The starting design is a helical minibinder of 64 residues that lays its second and third helices, and the loop between them, against a bacterial peptidyl-prolyl cis-trans isomerase.

Target: MKSILIGLLALVSWNALAQRVRLETDAGSIVLDLYAHKAPGTVANFLRYVDEKRYDGSRFYRVVRMDNQVGSPVKIEVIQGGLQDDTTRQLLPIPQETTQKTGLKHVNGTLSLARGKPDSGSSEFFICINDQPELDFGGKRNPDGQGFAAFGRVVEGMDVVRRIQQGKTGSDAASAQLLQTPIVIRSVRRVQ

Starting design: DLIEELEEIKEEFEANPDDIELAEKLLIEAISLVSESDDDSPEAFKVFVAAYDPIYKRLAEARR

Backbone model:
């Protein structure tokens, strides 16, 4: 009976652990926990991309290091992935769940939603390397002061994240943060 | 309780699904209900998604 219950818990746990996903990339695996309670709209959005397999064949394409941010007075360190220019897979933007509202912070390994204006985040996400307080609400990275919507964290594969960050980028201002060889995200799946 | 409140949001949307202004308010309200609740269960999140997704899809259609 205990084995059957464990099996049933594993199947129910698949749904209960639906807040954890695995990225299989050309640089290795990254496992993310998602903060479904604190950032429910952002997590629901990300899981929609996961469940519909919209990230399959997407890329980590942008890396931000201390040495490649010429002209930026507020330095950050992230890697960014998603659909990039593939708007055919992009879904409607969502309301921004700011770190002021959620109580989350941009720290080492934080998963967050990229955006232009507030409330414009959709498919593009980033992972922080080291603590990134200037990405929080009230931070100075964006002039609107709204920061970015943190919604999860890396639980395995931070070494993969750091390796991706160190990839070769372009030599001019327009390409200084773009990987010359983007890292393919083969799949993103819920963890059993 | 959170699940009851989320089901009321879903019902209110379903009664007036073409009222875009209402749909925008209900989307934000659903988010706030989850984030402010002590109920962090997987069941509550599933009910949230069931309420949220139809509203989100209607808003997506309206913006096309």
């Amino acid at each position: 009976m205990k084995s059957i219950l464990i099996g049933l818990l594993a199947l129910v746990s698949w749904n209960a652990l639906a807040q954890r996903v695995r990225l299989e990339t050309d640089a290795g695996s990254i496992v993310l926990d998602l903060y479904a309670h604190k950032a429910p709209g952002t997590v629901a959005n990300f899981l929609r991309y996961v469940d519909e397999k919209r990230y399959d064949g997407s890329r980590f394409y942008r890396v931000v290091r201390m040495d490649n941010q010429v002209g930026s007075p507020v330095k950050i360190e992230v890697i960014q992935g998603g659909l990039q220019d593939d708007t055919t897979r992009q879904l409607l933007p969502i309301p921004q769940e700011t770190t002021q509202k959620t109580g989350l912070k941009h720290v080492n390994g934080t998963l967050s939603l990229a955006r232009g204006k507030p409330d414009s985040g959709s498919s593009e996400f980033f992972i922080c390397i080291n603590d990134q307080p200037e990405l929080d609400f009230g931070g100075k990275r964006n002039p609107d002061g709204q920061g970015f919507a943190a919604f999860g964290r890396v639980v395995e594969g931070m070494d993969v994240v750091r390796r991706i960050q160190q990839g070769k980028t372009g030599s001019d201002a327009a390409s200084a943060q773009l990987l010359q060889t983007p890292i393919v995200i083969r799949s993103v799946r819920r963890v059993q | 309780d959170l699940i009851e409140e989320l089901e009321e949001i879903k019902e209110e949307f379903e009664a007036n699904p073409d009222d875009i202004e209402l749909a925008e308010k209900l989307l934000i309200e659903a988010i706030s209900l989850v984030s402010e609740s002590d109920d962090d269960s997987p069941e509550a999140f599933k009910v949230f998604v069931a309420a949220y997704d139809p509203i989100y899809k209607r808003l997506a259609e309206a913006r096309r």

All structures and outcomes here come from computed predictions, not measurements. Residues belong to the binder unless marked as the target's.

On helix 2, L27 touches target P95 and I31 touches target E97. V34 and the following loop gather around target H37. Helix 3 sets F45, F48 and Y52 against the target's P40–L47 stretch, then runs past target R48 to target L92. Each design is compared with its parent, the best design so far, and its mutations are kept only if it improves on that parent.

Q: I31 touches target E97, D39 grazes target H37, and Y56 lies against target R48, L92 and I94. Can I31E+D39E+Y56Q be regarded as beneficial?

A: No, it is predicted to be detrimental. E31 forms a salt bridge with target K101 but sits near the like-charged target E97. Q56 keeps only target I94 and loses tyrosine's hydrogen bond to the backbone of target L92. Either change could explain the decline.

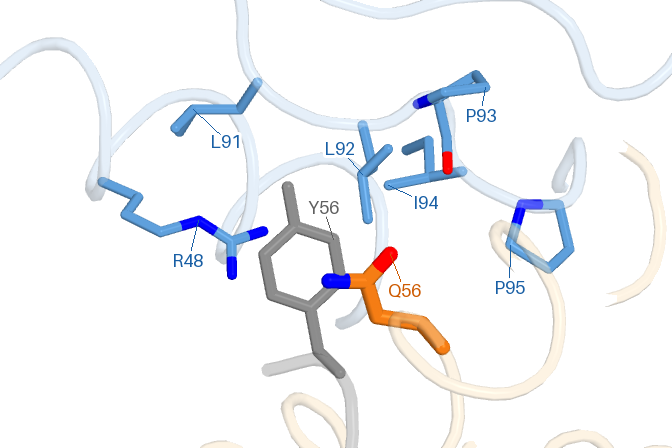
Y56Q near target R48, L92 and I94, with the old side chain gray, the new one orange and target residues blue. Only one of the repeated predictions is pictured each time, with dashes for its possible hydrogen bonds; the text follows the consensus of the predictions, so the two can differ.

Q: D53 forms a salt bridge with target R48. Does D53W give tighter, looser or the same binding?

A: Much looser, by prediction. W53 rests on target R48 and L91, while L27, V34 and Y56 each lose some contact. The ring apparently cannot make up for leaving the arginine without an acidic partner on the binder.

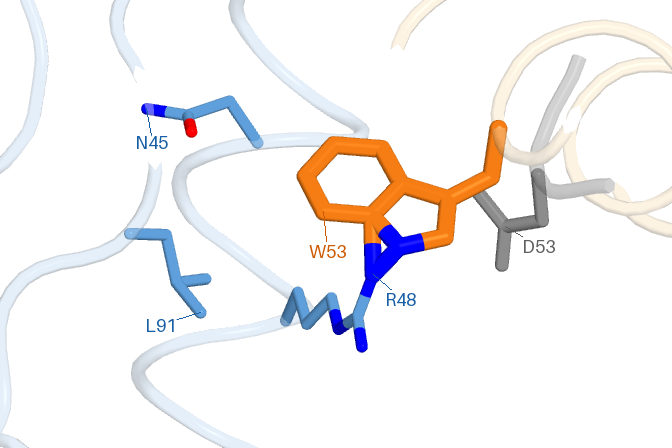
D53W with target N45, R48 and L91.

Q: V34 touches target H37 and P40, D40 touches target H37, and R64 has no lasting contact. How does V34Y+D40T+R64Q affect affinity?

A: Predicted affinity falls sharply. The packing partners stay the same, but the backbone hydrogen bond between position 34 and target H37 disappears. The bulkier tyrosine may displace the backbone, though its effect is not isolated.

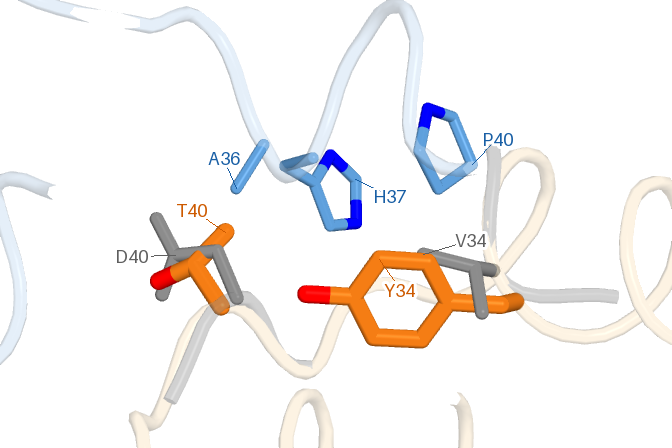
V34Y+D40T with target A36, H37 and P40.

Q: F45 nestles among target A36, P40, V43, A44 and L47, Y52 covers target G41, and Y56 reaches target R48, L92 and I94. Is F45I+Y52A+Y56M at least as good as the parent?

A: No, it is predicted to fall far short. The binder cannot be placed reliably, so its new contacts are unknown. Removing three aromatic rings probably strips helix 3 of too much packing surface.

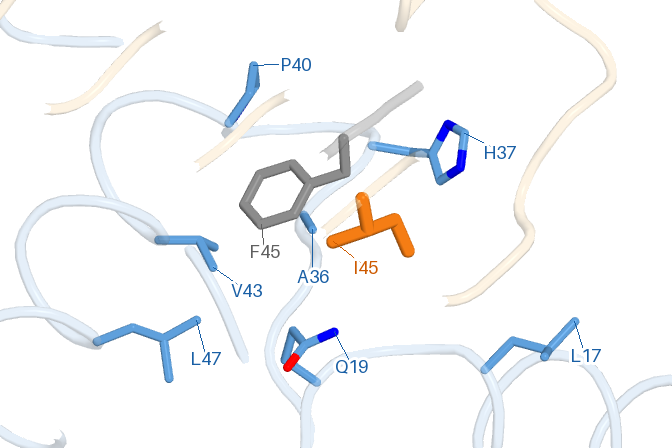
F45I with target A36, P40, V43 and L47.

Q: I28 and D39 brush target P95 and H37, respectively, and P42 touches target A16. Would I28G+D39N+P42Y tighten or loosen the grip?

A: Loosen it greatly in the model, leaving no trustworthy bound arrangement. Glycine may destabilize helix 2, or tyrosine may crowd the start of helix 3, but there are no contacts to judge by.

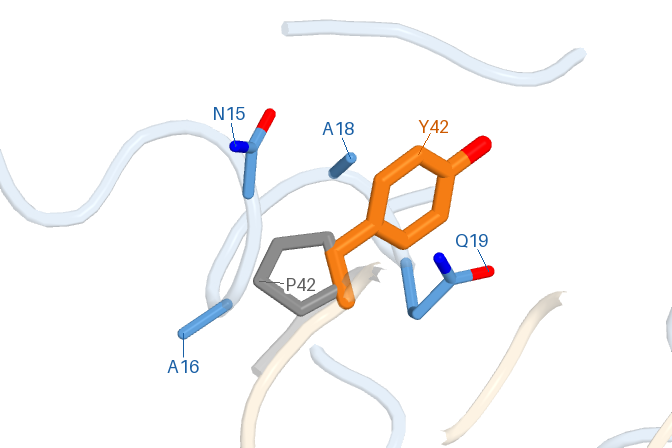
P42Y with target N15, A16, A18 and Q19.

Q: K46 has no regular partner, Y52 touches target G41, and Y56 hydrogen-bonds to the backbone of target L92. Is K46Y+Y52F+Y56F beneficial?

A: No, it is predicted to be highly detrimental, and the binder's position becomes uncertain. Phenylalanine lacks tyrosine's hydroxyl, so losing the Y56 hydrogen bond is a plausible cause, though the other mutations may contribute.

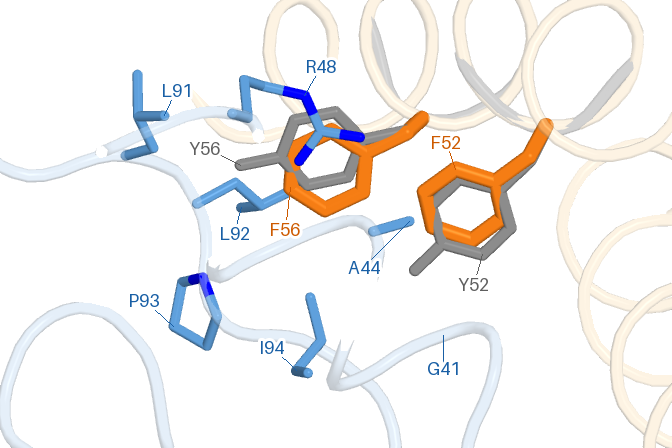
Y52F+Y56F laid onto the parent's pose, near target G41, A44, R48 and L92.

Q: I31 touches target E97, D39 skims target H37, and F45 fills the nonpolar patch around target V43. What is the verdict on I31V+D39N+F45Q: tighter, looser or the same?

A: Far looser, as computed, with no dependable placement. Polar glutamine probably suits that patch poorly, although it cannot be singled out.

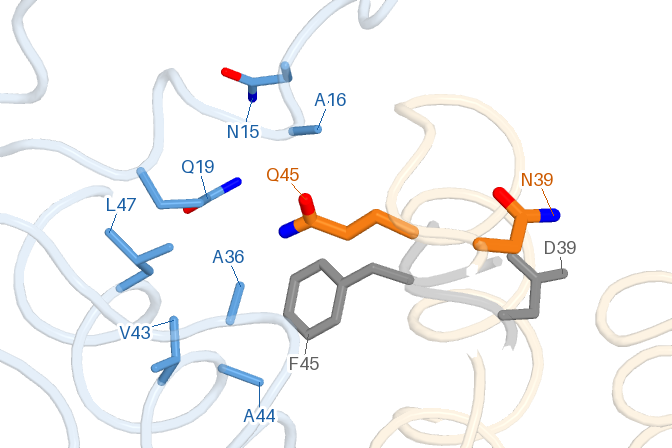
D39N+F45Q with target A36, V43, A44 and L47.

Q: S37 makes a backbone hydrogen bond to target H37, P42 meets target A16, and F45 spans the patch from target A36 to L47. What does S37Y+P42A+F45V do to affinity?

A: Expected affinity drops steeply, and no convincing complex emerges. Valine is nonpolar but may be too small to replace the ring. That would fit the design carrying F45I, though both include other mutations.

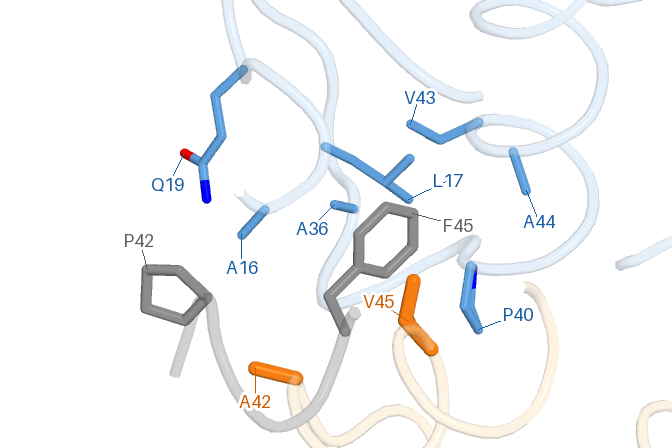
P42A+F45V with target A16, A36, P40, V43 and A44.

Q: S35 only brushes target H37 and K38, D40 touches target H37, and P42 touches target A16. Does S35M+D40E+P42D at least match the parent?

A: Yes, it is predicted to surpass it, and becomes the parent. M35 reaches target P40 and E97, E40 stays on target H37, and D42 grazes target L17, A18 and Q19. F48 loses target G41. Methionine's longer, nonpolar side chain plausibly fills space that serine leaves empty, but the gain belongs to the whole set.

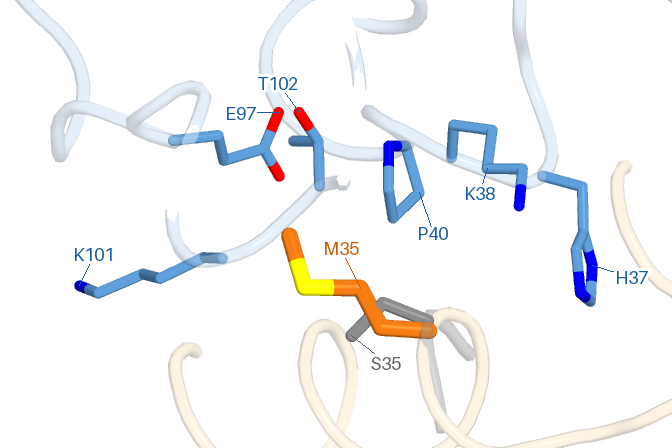
S35M with target H37, K38, P40 and E97.

Q: I28 now rests on target P95, while D1 and K57 have no stable contacts. Would D1S+I28L+K57D tighten or loosen the grip?

A: Tighten it, by prediction, so these mutations carry forward. S1 stays free, L28 keeps target P95, and D57 takes over the salt bridge to target R48 from D53. F48 regains target G41, and Y56 trades target R48 for target I94. Replacing a positive charge with a negative one near the arginine likely helps, though it is not tested alone.

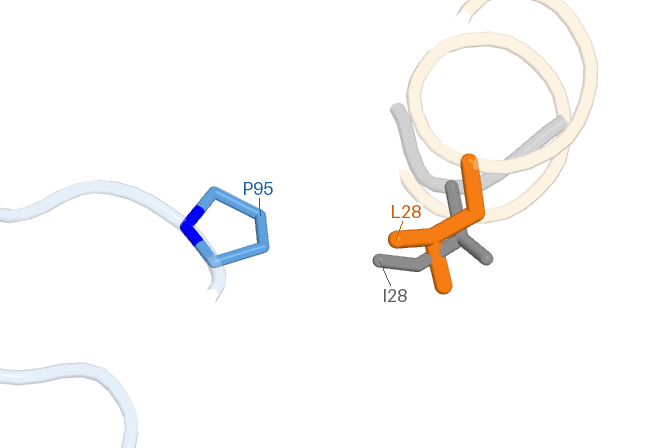
I28L with target P95.

Q: S41, in the loop, makes no consistent contact. Does S41Q benefit engagement of the target?

A: No, the computed effect is detrimental. Q41 just reaches target N15, and D39 gains a backbone hydrogen bond to target H37. These contacts do not explain the decline.

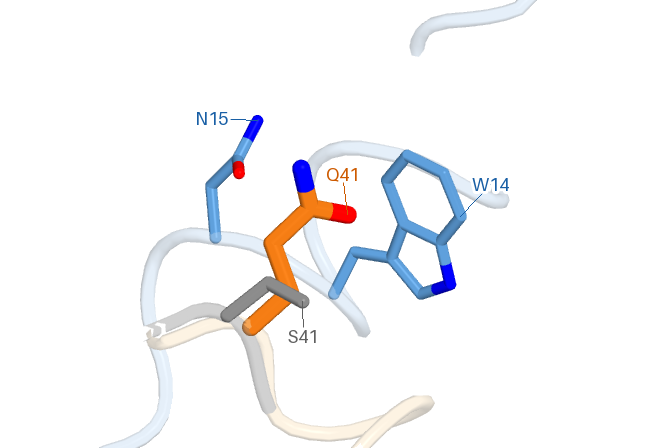
S41Q with target W14 and N15.

Q: S41 is free, Y52 now touches target G41 and A44, and R63 skims target L92 and P93. Is binding tighter, looser or the same with S41Y+Y52L+R63Q?

A: Much looser in the prediction, which settles on no reliable arrangement. Leucine may cover the target's small residues less well than a flat ring does, or the loop may tolerate a larger residue at 41 poorly.

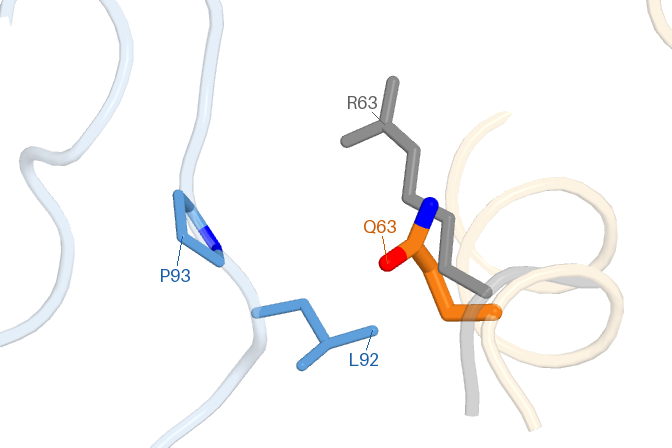
R63Q laid onto the parent's pose, near target L92 and P93.

Q: In the current parent, D53 only grazes target R48. How does D53W affect affinity here?

A: Predicted affinity increases, and this design becomes the parent. W53 lies across target A44, N45 and R48, although Y52 loses target A44 and Y56 loses target I94. The same mutation fares badly in the starting design. The likely difference is that D57 now supplies the salt bridge, freeing position 53 for packing.

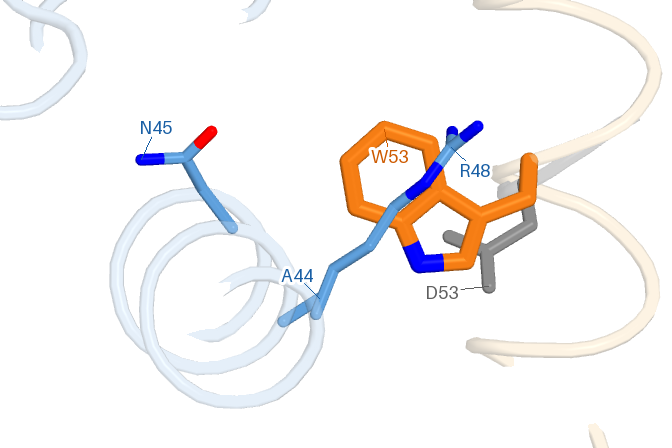
D53W with target A44, N45 and R48.

Q: M35 touches target P40 and E97, E40 touches target L17 and H37, and W53 covers target A44, N45 and R48. Does M35S+E40V+W53D clear the bar set by the parent?

A: No, it is modelled as falling far short. S35 scarcely reaches its partners, V40 keeps only target H37, and D42 loses a hydrogen bond to target Q19. D53 bridges to target R48 again, but with D57 already present, this probably cannot repay the lost packing.

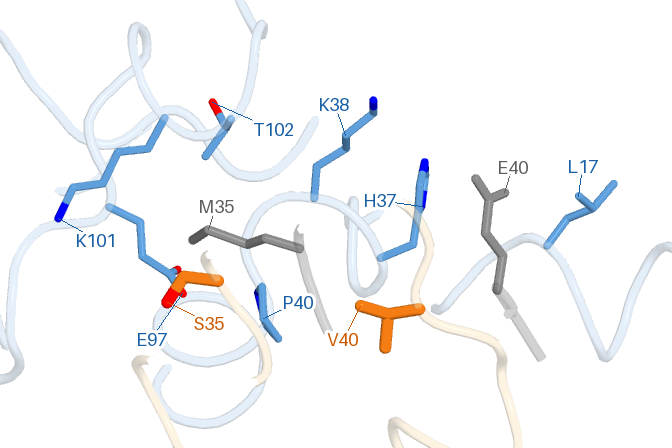
M35S+E40V with target L17, H37, P40 and E97.

Q: L27 and L28 both lean on target P95, and V49 lightly touches target A44. Would L27F+L28H+V49R tighten or loosen the grip?

A: Loosen it greatly, by prediction. F27 keeps target P95, but H28 hardly meets it. R49 touches target A44 while approaching the positively charged target R190. I31 loses target E97, and F48 loses target G41. Charge repulsion and poorer packing may both contribute.

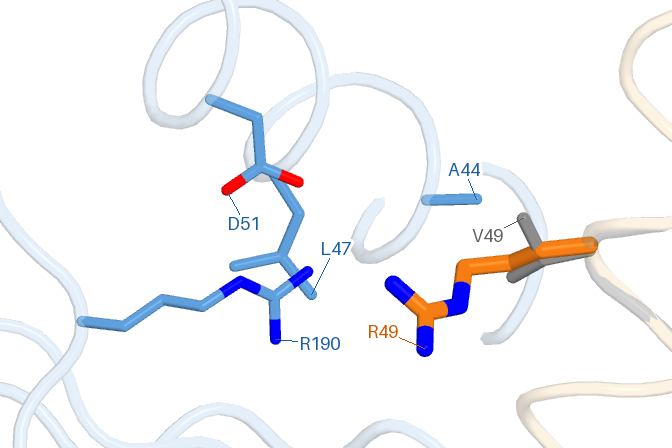
V49R with target A44, L47, D51 and R190.

The best design overall is D1S+I28L+S35M+D40E+P42D+D53W+K57D. It is predicted to bind far better than the start, with a confidently modelled interface.

Final design: SLIEELEEIKEEFEANPDDIELAEKLLLEAISLVMESDDESDEAFKVFVAAYWPIYDRLAEARR

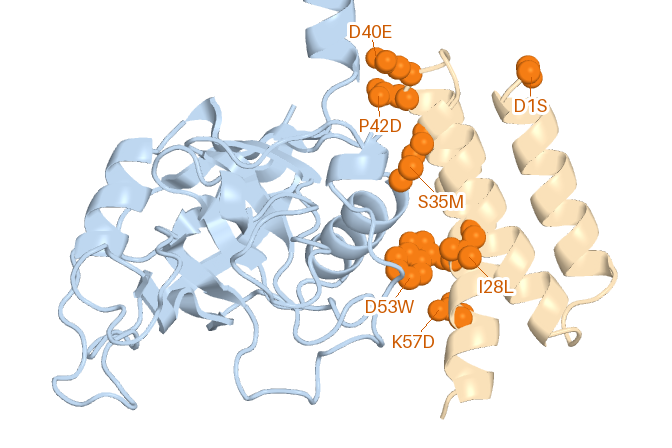
The final complex, with the target pale blue, the binder pale orange and side chains that differ from the start as orange spheres.

The predictions favor an aromatic face on helix 3: F45 in the nonpolar patch around target V43, F48 and Y52 over target G41, and Y56 hydrogen-bonded to target L92, with small A60 alongside. They also favor an acidic partner for target R48. With D57 in that role, position 53 does better as tryptophan.

On helix 2, the favored side chains are nonpolar: L27 and L28 on target P95, I31 on target E97, and M35 reaching target P40 and E97. Compact V34 and S37 keep backbone hydrogen bonds to target H37, while E40 packs beside it and D42 hydrogen-bonds to target Q19.

Judging mostly from combined mutations, the predictions disfavor removing the aromatic rings or tyrosine hydroxyls of helix 3, enlarging positions 34 or 41, putting glycine in helix 2, and placing like charges beside target E97 or R190.